User: The target is a bacterial thioredoxin-like fold domain-containing protein, possibly just one domain of it. Where does this antibody Fv sit on it?

Target: MELLLIRSEPPCRRCQDTVAVLQAVAEALPGRVTVRVVSTEDAECARYGAVLTPMVVVNGKIACAGTVPVRSGLERLVAAELAR

Starting Fv: VH: DVQLQESGPSLVKPSQTLSLTCSVTGDSVEDGYWSWIRKFPGNRLEYMGYVDFGGRTYYNPSLKSRISITRDTSKNQYYLDLNSVTTEDTATYYCANLQEAYWGQGTLVTVSA VL: DIVLTQSPATLSVTPGNSVSLSCRASQSVSDLLHWYQQKSHESPRLLIKFADTLESGIPSRFSGSGSGTDFTLSINSVETEDFGMYFCQQSFKLPFTFGGGTKLEIK

Co-folded model of the target and the binder:
Amino acid sequence: MELLLIRSEPPCRRCQDTVAVLQAVAEALPGRVTVRVVSTEDAECARYGAVLTPMVVVNGKIACAGTVPVRSGLERLVAAELAR
Amino acid sequence: DVQLQESGPSLVKPSQTLSLTCSVTGDSVEDGYWSWIRKFPGNRLEYMGYVDFGGRTYYNPSLKSRISITRDTSKNQYYLDLNSVTTEDTATYYCANLQEAYWGQGTLVTVSA
Amino acid sequence: DIVLTQSPATLSVTPGNSVSLSCRASQSVSDLLHWYQQKSHESPRLLIKFADTLESGIPSRFSGSGSGTDFTLSINSVETEDFGMYFCQQSFKLPFTFGGGTKLEIK
């Protein structure tokens, strides 16, 4: 499973904090969850509309946009997606 | 807790510039997206624009370059200037950060001769 | 601009009954549809974000569903404090836009 972070370049403070949260979630689930970071200029971002950074996508579902995700909420969403 | 508070005149004459200040406490205007939104008589809401963490702006094309949004990071404030107002610009103006769901209490600005 | 059409314009309900409010977008907004409550002389209050995610501190009698163009806000067992205006808002495309609102009033 992949956690997608869409962030600005240079990264904003909320973007930096979000990377840390995503990495913590992935480290708690080694071999099962990975983190990929892309810039808002990447063509992949067009499907997500007007990206307000940071944006976190889990299995095509937007988990947050413009905020730092709460770790426990993200862990719960990730666990639900892994159980499918 | 984060607080946003609008300040400025409640009455502006047609053709003048409407200028508002948003004072932010508990968070920094140097990060995130800081917006102005207005609510017309009759409950229609209009998104006006933002200034972002890099000082970049977005303006609703409906405002035809009449709008300017700026910030002062040393005062932790951001501003709305709306030029050449008419009575149709009478509205309650809100400052907001929509990502965090922060809203000011709103300030009614009446444009009248 | 993406037009959000809310229906009904006014919804009269007896407290204790359940209601559903509709928001339809003129083009897909994916899941980037949010619901606000606004009472007289107050600022908008976020209820539901990303179509179906309950905002922290909002009672569980509120729920949201939908994706793309058709969205629903549901209030299970309406309480007297729930009366007021409800707006949907999209954040898929700039400028962000709001629906025209649904007024929820006591029957």
């Amino acid at each position: 499973m992949e956690l997608l972070l869409i962030r600005s370049e240079p990264p904003c403070r909320r973007c930096q904090d979000t990377v840390a949260v995503l990495q913590a979630v992935a480290e708690a689930l080694p071999g099962r969850v990975t983190v990929r970071v892309v810039s808002t200029e990447d063509a992949e971002c067009a499907r997500y509309g007007a990206v307000l950074t940071p944006m976190v996508v889990v299995n095509g579902k937007i988990a947050c946009a413009g905020t730092v995700p709460v770790r426990s909420g993200l862990e719960r969403l990730v666990a639900a997606e892994l159980a499918r | 807790d984060v607080q946003l508070q609008e300040s400025g005149p409640s009455l502006v004459k047609p053709s003048q510039t409407l200028s508002l200040t948003c004072s932010v406490t508990g968070d920094s205007v140097e990060d995130g997206y800081w917006s102005w939104i207005r609510k017309f008589p009759g409950n229609r809401l209009e998104y006006m624009g933002y200034v972002d963490f890099g000082g970049r702006t977005y303006y609703n094309p409906s405002l035809k370059s009449r709008i300017s949004i700026t910030r002062d990071t040393s005062k932790n404030q951001y501003y709305l200037d709306l030029n050449s107002v008419t009575t149709e610009d009478t509205a309650t103006y809100y400052c907001a950060n929509l990502q965090e769901a922060y809203w000011g209490q709103g300030t009614l600005v009446t444009v009248s001769a | 601009d993406i037009v959000l059409t809310q229906s009904p314009a006014t919804l009269s309900v007896t407290p204790g009954n359940s209601v559903s409010l509709s928001c339809r977008a003129s083009q897909s907004v994916s899941d980037l549809l949010h619901w606000y409550q606004q009472k007289s002389h107050e600022s908008p209050r976020l209820l539901i974000k990303f179509a179906d995610t309950l905002e922290s501190g909002i009672p569980s009698r509120f729920s949201g569903s939908g994706s793309g163009t058709d969205f629903t806000l549901s209030i299970n067992s309406v309480e007297t404090e729930d009366f007021g205006m409800y707006f949907c808002q999209q954040s898929f495309k700039l400028p962000f836009t709001f629906g025209g609102g649904t007024k929820l009033e006591i029957k």

Reply: The site includes the target's positively charged Arg13 and Arg14, a stretch from Arg47 to Thr53, and a strand from Lys61 to Ala65 with the loop that follows. All structures and binding effects here are computed rather than measured, so they may be mistaken. Binder residues carry HC or LC for heavy or light chain, target residues have no prefix, and numbering is sequential along each chain.

User: What does LC Phe96Ser do?

Reply: Predicted affinity decreases sharply. The CDR-L3 ring rests on Leu52, and with serine the Fv cannot be placed reliably. A small polar group probably cannot cover that leucine.

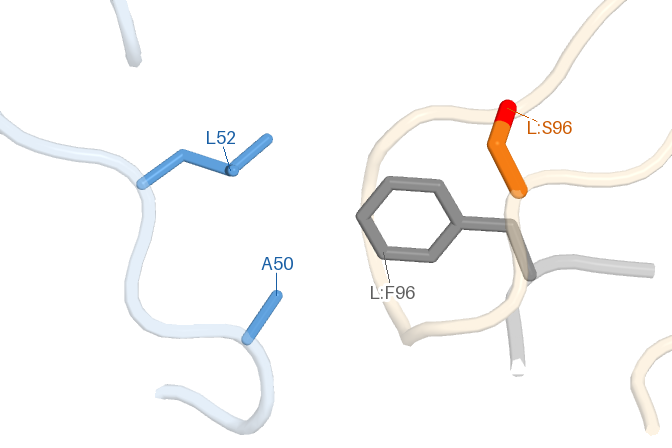
LC Phe96Ser near Ala50 and Leu52, with the old side chain gray, the new one orange and target residues blue. These views use one predicted model apiece and draw its polar contacts as dashes; the discussion ignores those that don't recur across predictions.

User: And HC Asp31Thr/Tyr33Pro?

Reply: It ranks far lower, with no dependable pose. In CDR-H1, HC Asp31 forms a salt bridge and hydrogen bonds with Arg14, while HC Tyr33 touches Leu52 and hydrogen-bonds to Thr53. Losing the charge or the phenol could be responsible, and proline may also distort the loop.

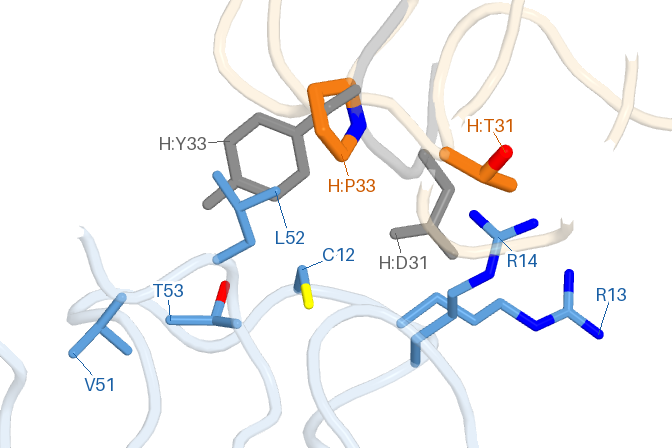
HC Asp31Thr/Tyr33Pro overlaid on the earlier pose, near Arg13, Arg14, Leu52 and Thr53.

User: What about LC Leu32Asp/Phe96Thr?

Reply: This is expected to be a much weaker binder, and its placement is uncertain. LC Leu32 in CDR-L1 lies against Ile62, and LC Phe96 against Leu52. Polar replacements probably suit these hydrophobic partners poorly, though their effects cannot be separated.

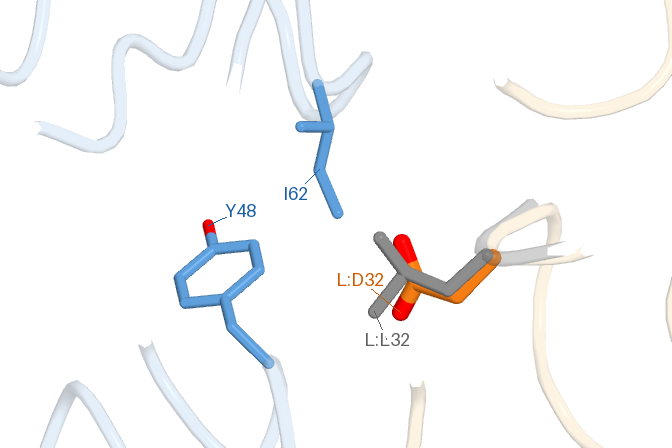
LC Leu32Asp overlaid on the earlier pose, near Tyr48 and Ile62.

User: How does HC Asp27Tyr fare?

Reply: The predicted effect is strongly negative, and no trustworthy pose emerges. This CDR-H1 aspartate forms a salt bridge with Arg14 that neutral tyrosine cannot make, suggesting that the charge matters.

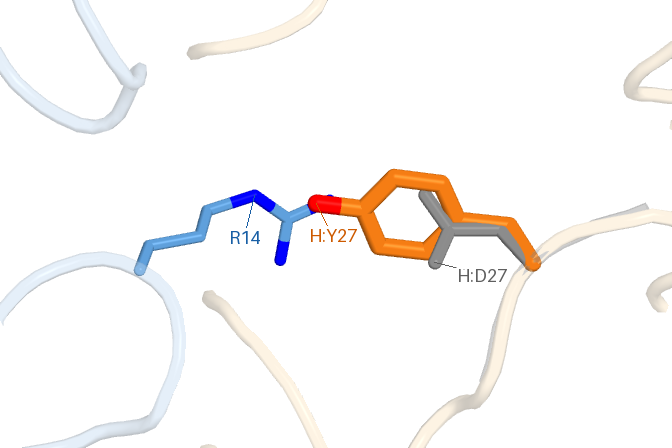
HC Asp27Tyr overlaid on the earlier pose, beside Arg14.

User: And HC Asp31Ala/Tyr33Thr?

Reply: It ranks far lower, again without a reliable pose. The acid facing Arg14 and the ring on Leu52 are both gone, so replacing this pair appears costly even without proline. The starting design remains the running best.

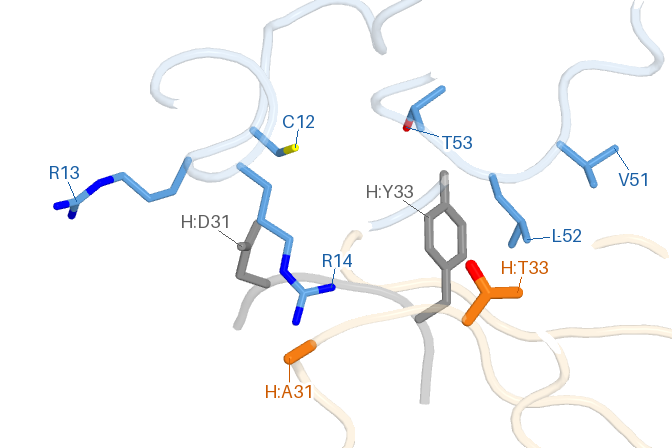
HC Asp31Ala/Tyr33Thr near Arg13, Arg14, Leu52 and Thr53.

User: What happens with LC Asp31Asn?

Reply: Predicted affinity increases, making this the running best. The CDR-L1 aspartate has no stable contact, whereas asparagine hydrogen-bonds to the Ile62 backbone, plausibly because its amide can act as a donor. Elsewhere, LC Asp52 gains a salt bridge with Lys61, LC Phe50 reaches Ala63 and HC Gln99 reaches Ala65, while HC Asp31 loses its packing and salt bridge with Arg14.

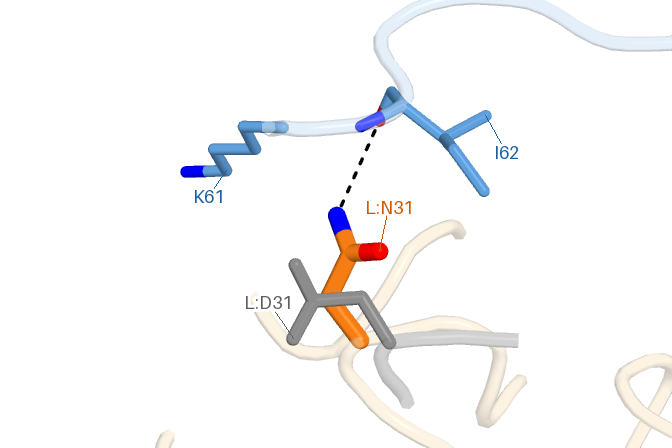
LC Asp31Asn near Lys61 and Ile62.

User: Building on that, what does LC Ser91Met do?

Reply: The predicted effect is neutral, so serine stays. Both side chains only graze Ala50 from CDR-L3, and methionine's extra length finds no new partner.

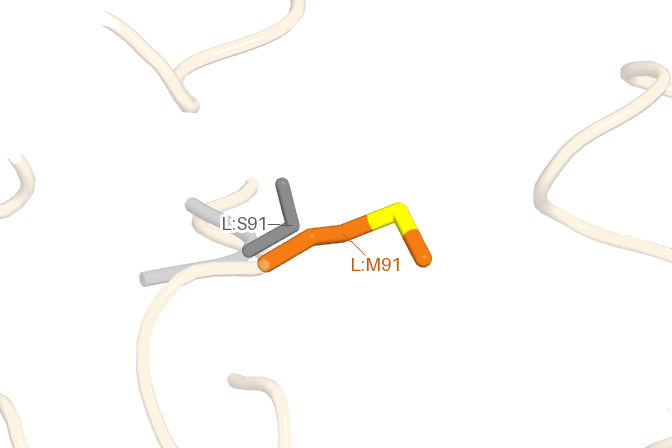
LC Ser91Met, with no target residue close enough to draw.

User: What about HC Arg56Lys/Glu100Asp?

Reply: The pair is predicted to bind more tightly, and both replacements join the running best. Neither residue at HC position 56 in CDR-H2 holds a steady contact. In CDR-H3, the shorter HC Asp100 keeps the Arg14 salt bridge but loses glutamate's packing against Arg14 and Thr67. HC Asp31 trades a backbone hydrogen bond to Arg14 for packing, and HC Gln99 leaves Ala65. These contacts do not explain the gain, and neither replacement can be credited alone.

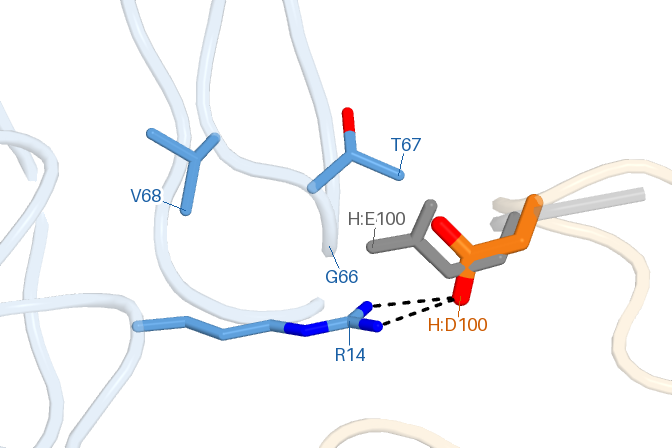
HC Glu100Asp near Arg14, Gly66 and Thr67.

User: And HC Tyr33His?

Reply: It is predicted to bind more weakly, so tyrosine stays. Histidine still touches Leu52 but loses the hydrogen bonds to Thr53, probably because it cannot reach as far as tyrosine's hydroxyl. LC Phe92 also loses its backbone hydrogen bond with Ala50, while LC Leu94 shifts from Ala50 to Val51.

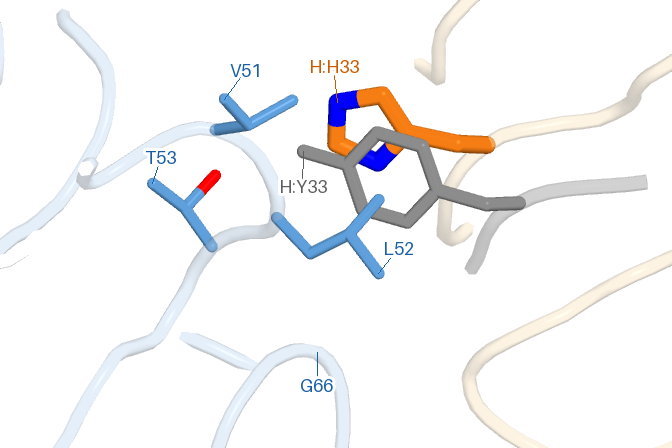
HC Tyr33His near Val51, Leu52, Thr53 and Gly66.

User: How does LC Lys93Ser compare?

Reply: It ranks about the same and is not kept. Either residue merely brushes Ala50 from CDR-L3, so the charge seems to contribute little.

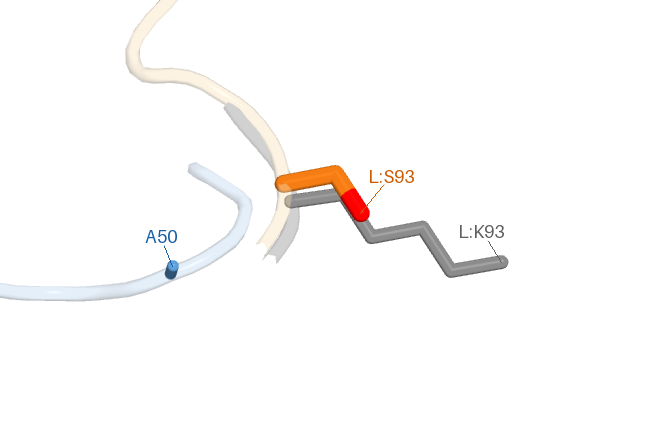
LC Lys93Ser beside Ala50.

User: What does LC Ser30Leu do?

Reply: The predicted effect is positive, and this becomes the running best. Serine makes no lasting contact from CDR-L1, but leucine settles against Tyr48 and Ile62, likely burying more hydrophobic surface. Neighbouring LC Asn31 now packs against Ile62 too, while HC Phe53 loses touch with Ser8.

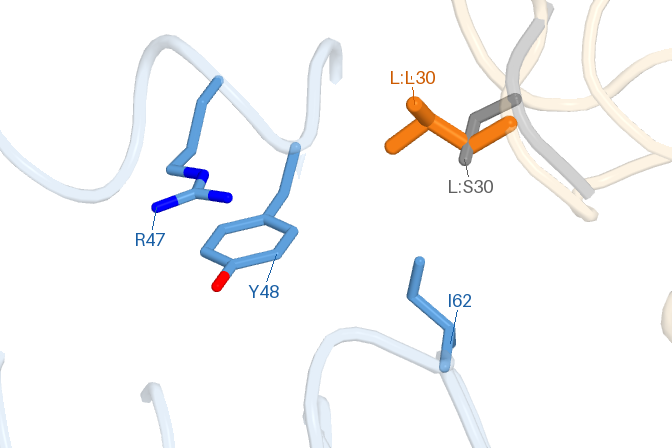
LC Ser30Leu near Arg47, Tyr48 and Ile62.

User: And a step with HC Tyr33Met/LC Phe50Tyr?

Reply: Predicted affinity decreases greatly, so neither is kept. Methionine retains Leu52 but gives up Gly66 and the Thr53 hydrogen bonds. In CDR-L2, LC Phe50 covers Ile62 through Ala65, whereas tyrosine packs only against Cys64 and hydrogen-bonds to the Ala65 backbone. LC Leu30 and LC Asn31 also stop packing against Ile62. Either replacement could drive the drop.

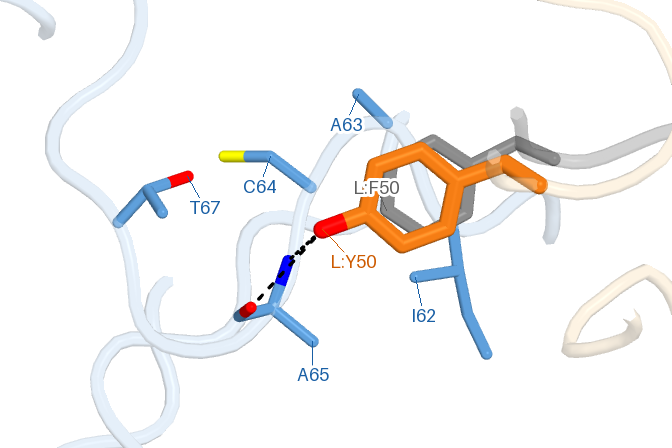
LC Phe50Tyr near Ile62, Ala63, Cys64 and Ala65.

User: What about HC Gly32Asn/LC Phe50Val?

Reply: This is expected to be a weaker binder, and the running best stands. Asparagine in CDR-H1 packs against Arg14, which glycine hardly reaches, but the HC Asp27 salt bridge disappears. Valine only skims Ile62 and Ala63, apparently too small to cover the strand. Both losses may contribute.

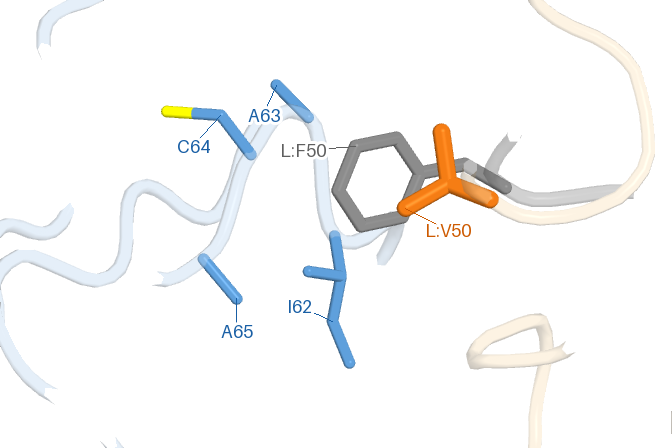
LC Phe50Val near Ile62, Ala63, Cys64 and Ala65.

User: How does LC Asp52Tyr fare?

Reply: Predicted affinity is essentially unchanged, and aspartate stays. The CDR-L2 salt bridge with Lys61 gives way to glancing contact with Lys61 and Leu77. HC Gln99 regains Ala65 and HC Asp100 hydrogen-bonds to Thr67, which may compensate.

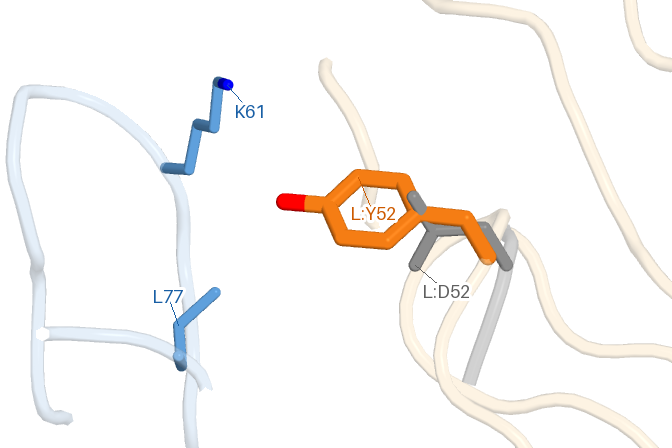
LC Asp52Tyr near Lys61 and Leu77.

User: And LC Leu94Phe?

Reply: It ranks about level with the running best and is not adopted. Leucine in CDR-L3 rests on Ala50, which the larger ring scarcely meets. LC Phe96 picks up that contact, perhaps evening things out.

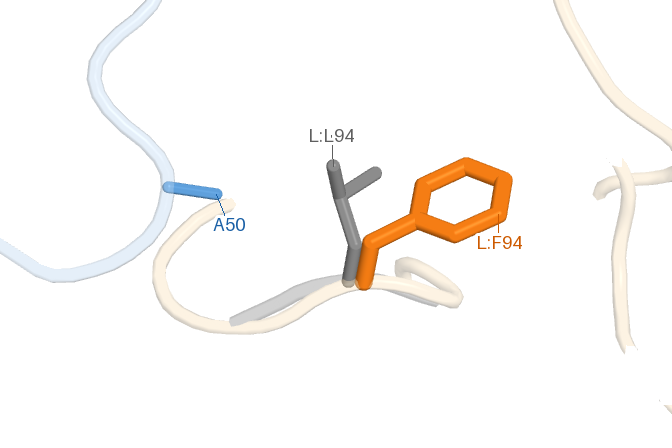
LC Leu94Phe beside Ala50.

User: What does HC Tyr33Met/LC Phe92Gln do?

Reply: It is predicted to bind much more weakly. Methionine again loses Gly66 and the Thr53 hydrogen bonds. Glutamine in CDR-L3 keeps Gly49 but loses the ring's contact with Tyr48 and the backbone hydrogen bond with Ala50. This step cannot separate the two effects.

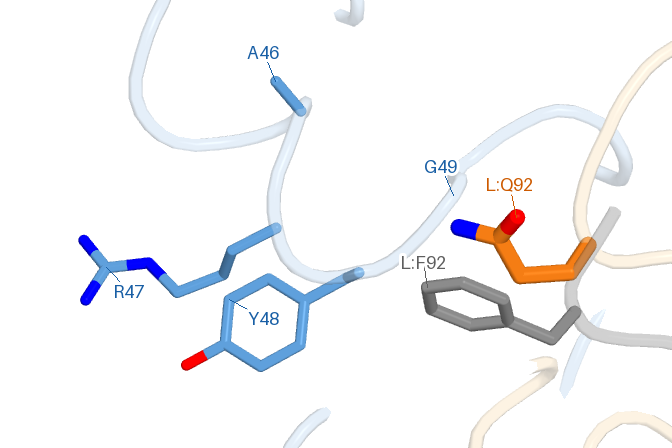
LC Phe92Gln near Arg47, Tyr48 and Gly49.

User: Which design is best overall, and what does this target want from a binder?

Reply: The best carries HC Arg56Lys/Glu100Asp and LC Ser30Leu/Asp31Asn. It ranks far higher than the start, and its interface is confidently predicted.

Its sequence: VH: DVQLQESGPSLVKPSQTLSLTCSVTGDSVEDGYWSWIRKFPGNRLEYMGYVDFGGKTYYNPSLKSRISITRDTSKNQYYLDLNSVTTEDTATYYCANLQDAYWGQGTLVTVSA VL: DIVLTQSPATLSVTPGNSVSLSCRASQSVLNLLHWYQQKSHESPRLLIKFADTLESGIPSRFSGSGSGTDFTLSINSVETEDFGMYFCQQSFKLPFTFGGGTKLEIK

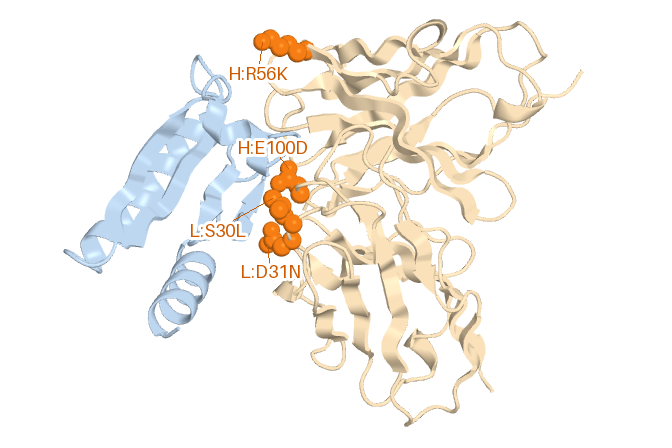
The whole final complex, with the target pale blue, the binder pale orange and side chains that differ from the start as orange spheres.

The predictions favor acids facing the target's arginines: HC Asp27 and HC Asp100 pair with Arg14, and HC Asp31 with Arg13. They favor tyrosine at HC position 33, which both covers Leu52 and hydrogen-bonds to Thr53. Hydrophobic rings carry much of the rest, with LC Phe96 on Leu52, LC Phe50 along the strand and LC Phe92 on Tyr48, although the latter two are only tested in paired replacements. Around Ile62, the preference is for leucine at LC positions 30 and 32, with a neutral amide between them to bond to the target's backbone.

The predictions argue against removing the HC Asp27 charge, replacing HC Tyr33, or making the hydrophobic contact residues smaller or more polar. The replacements tried at LC positions 52, 91, 93 and 94 make little predicted difference.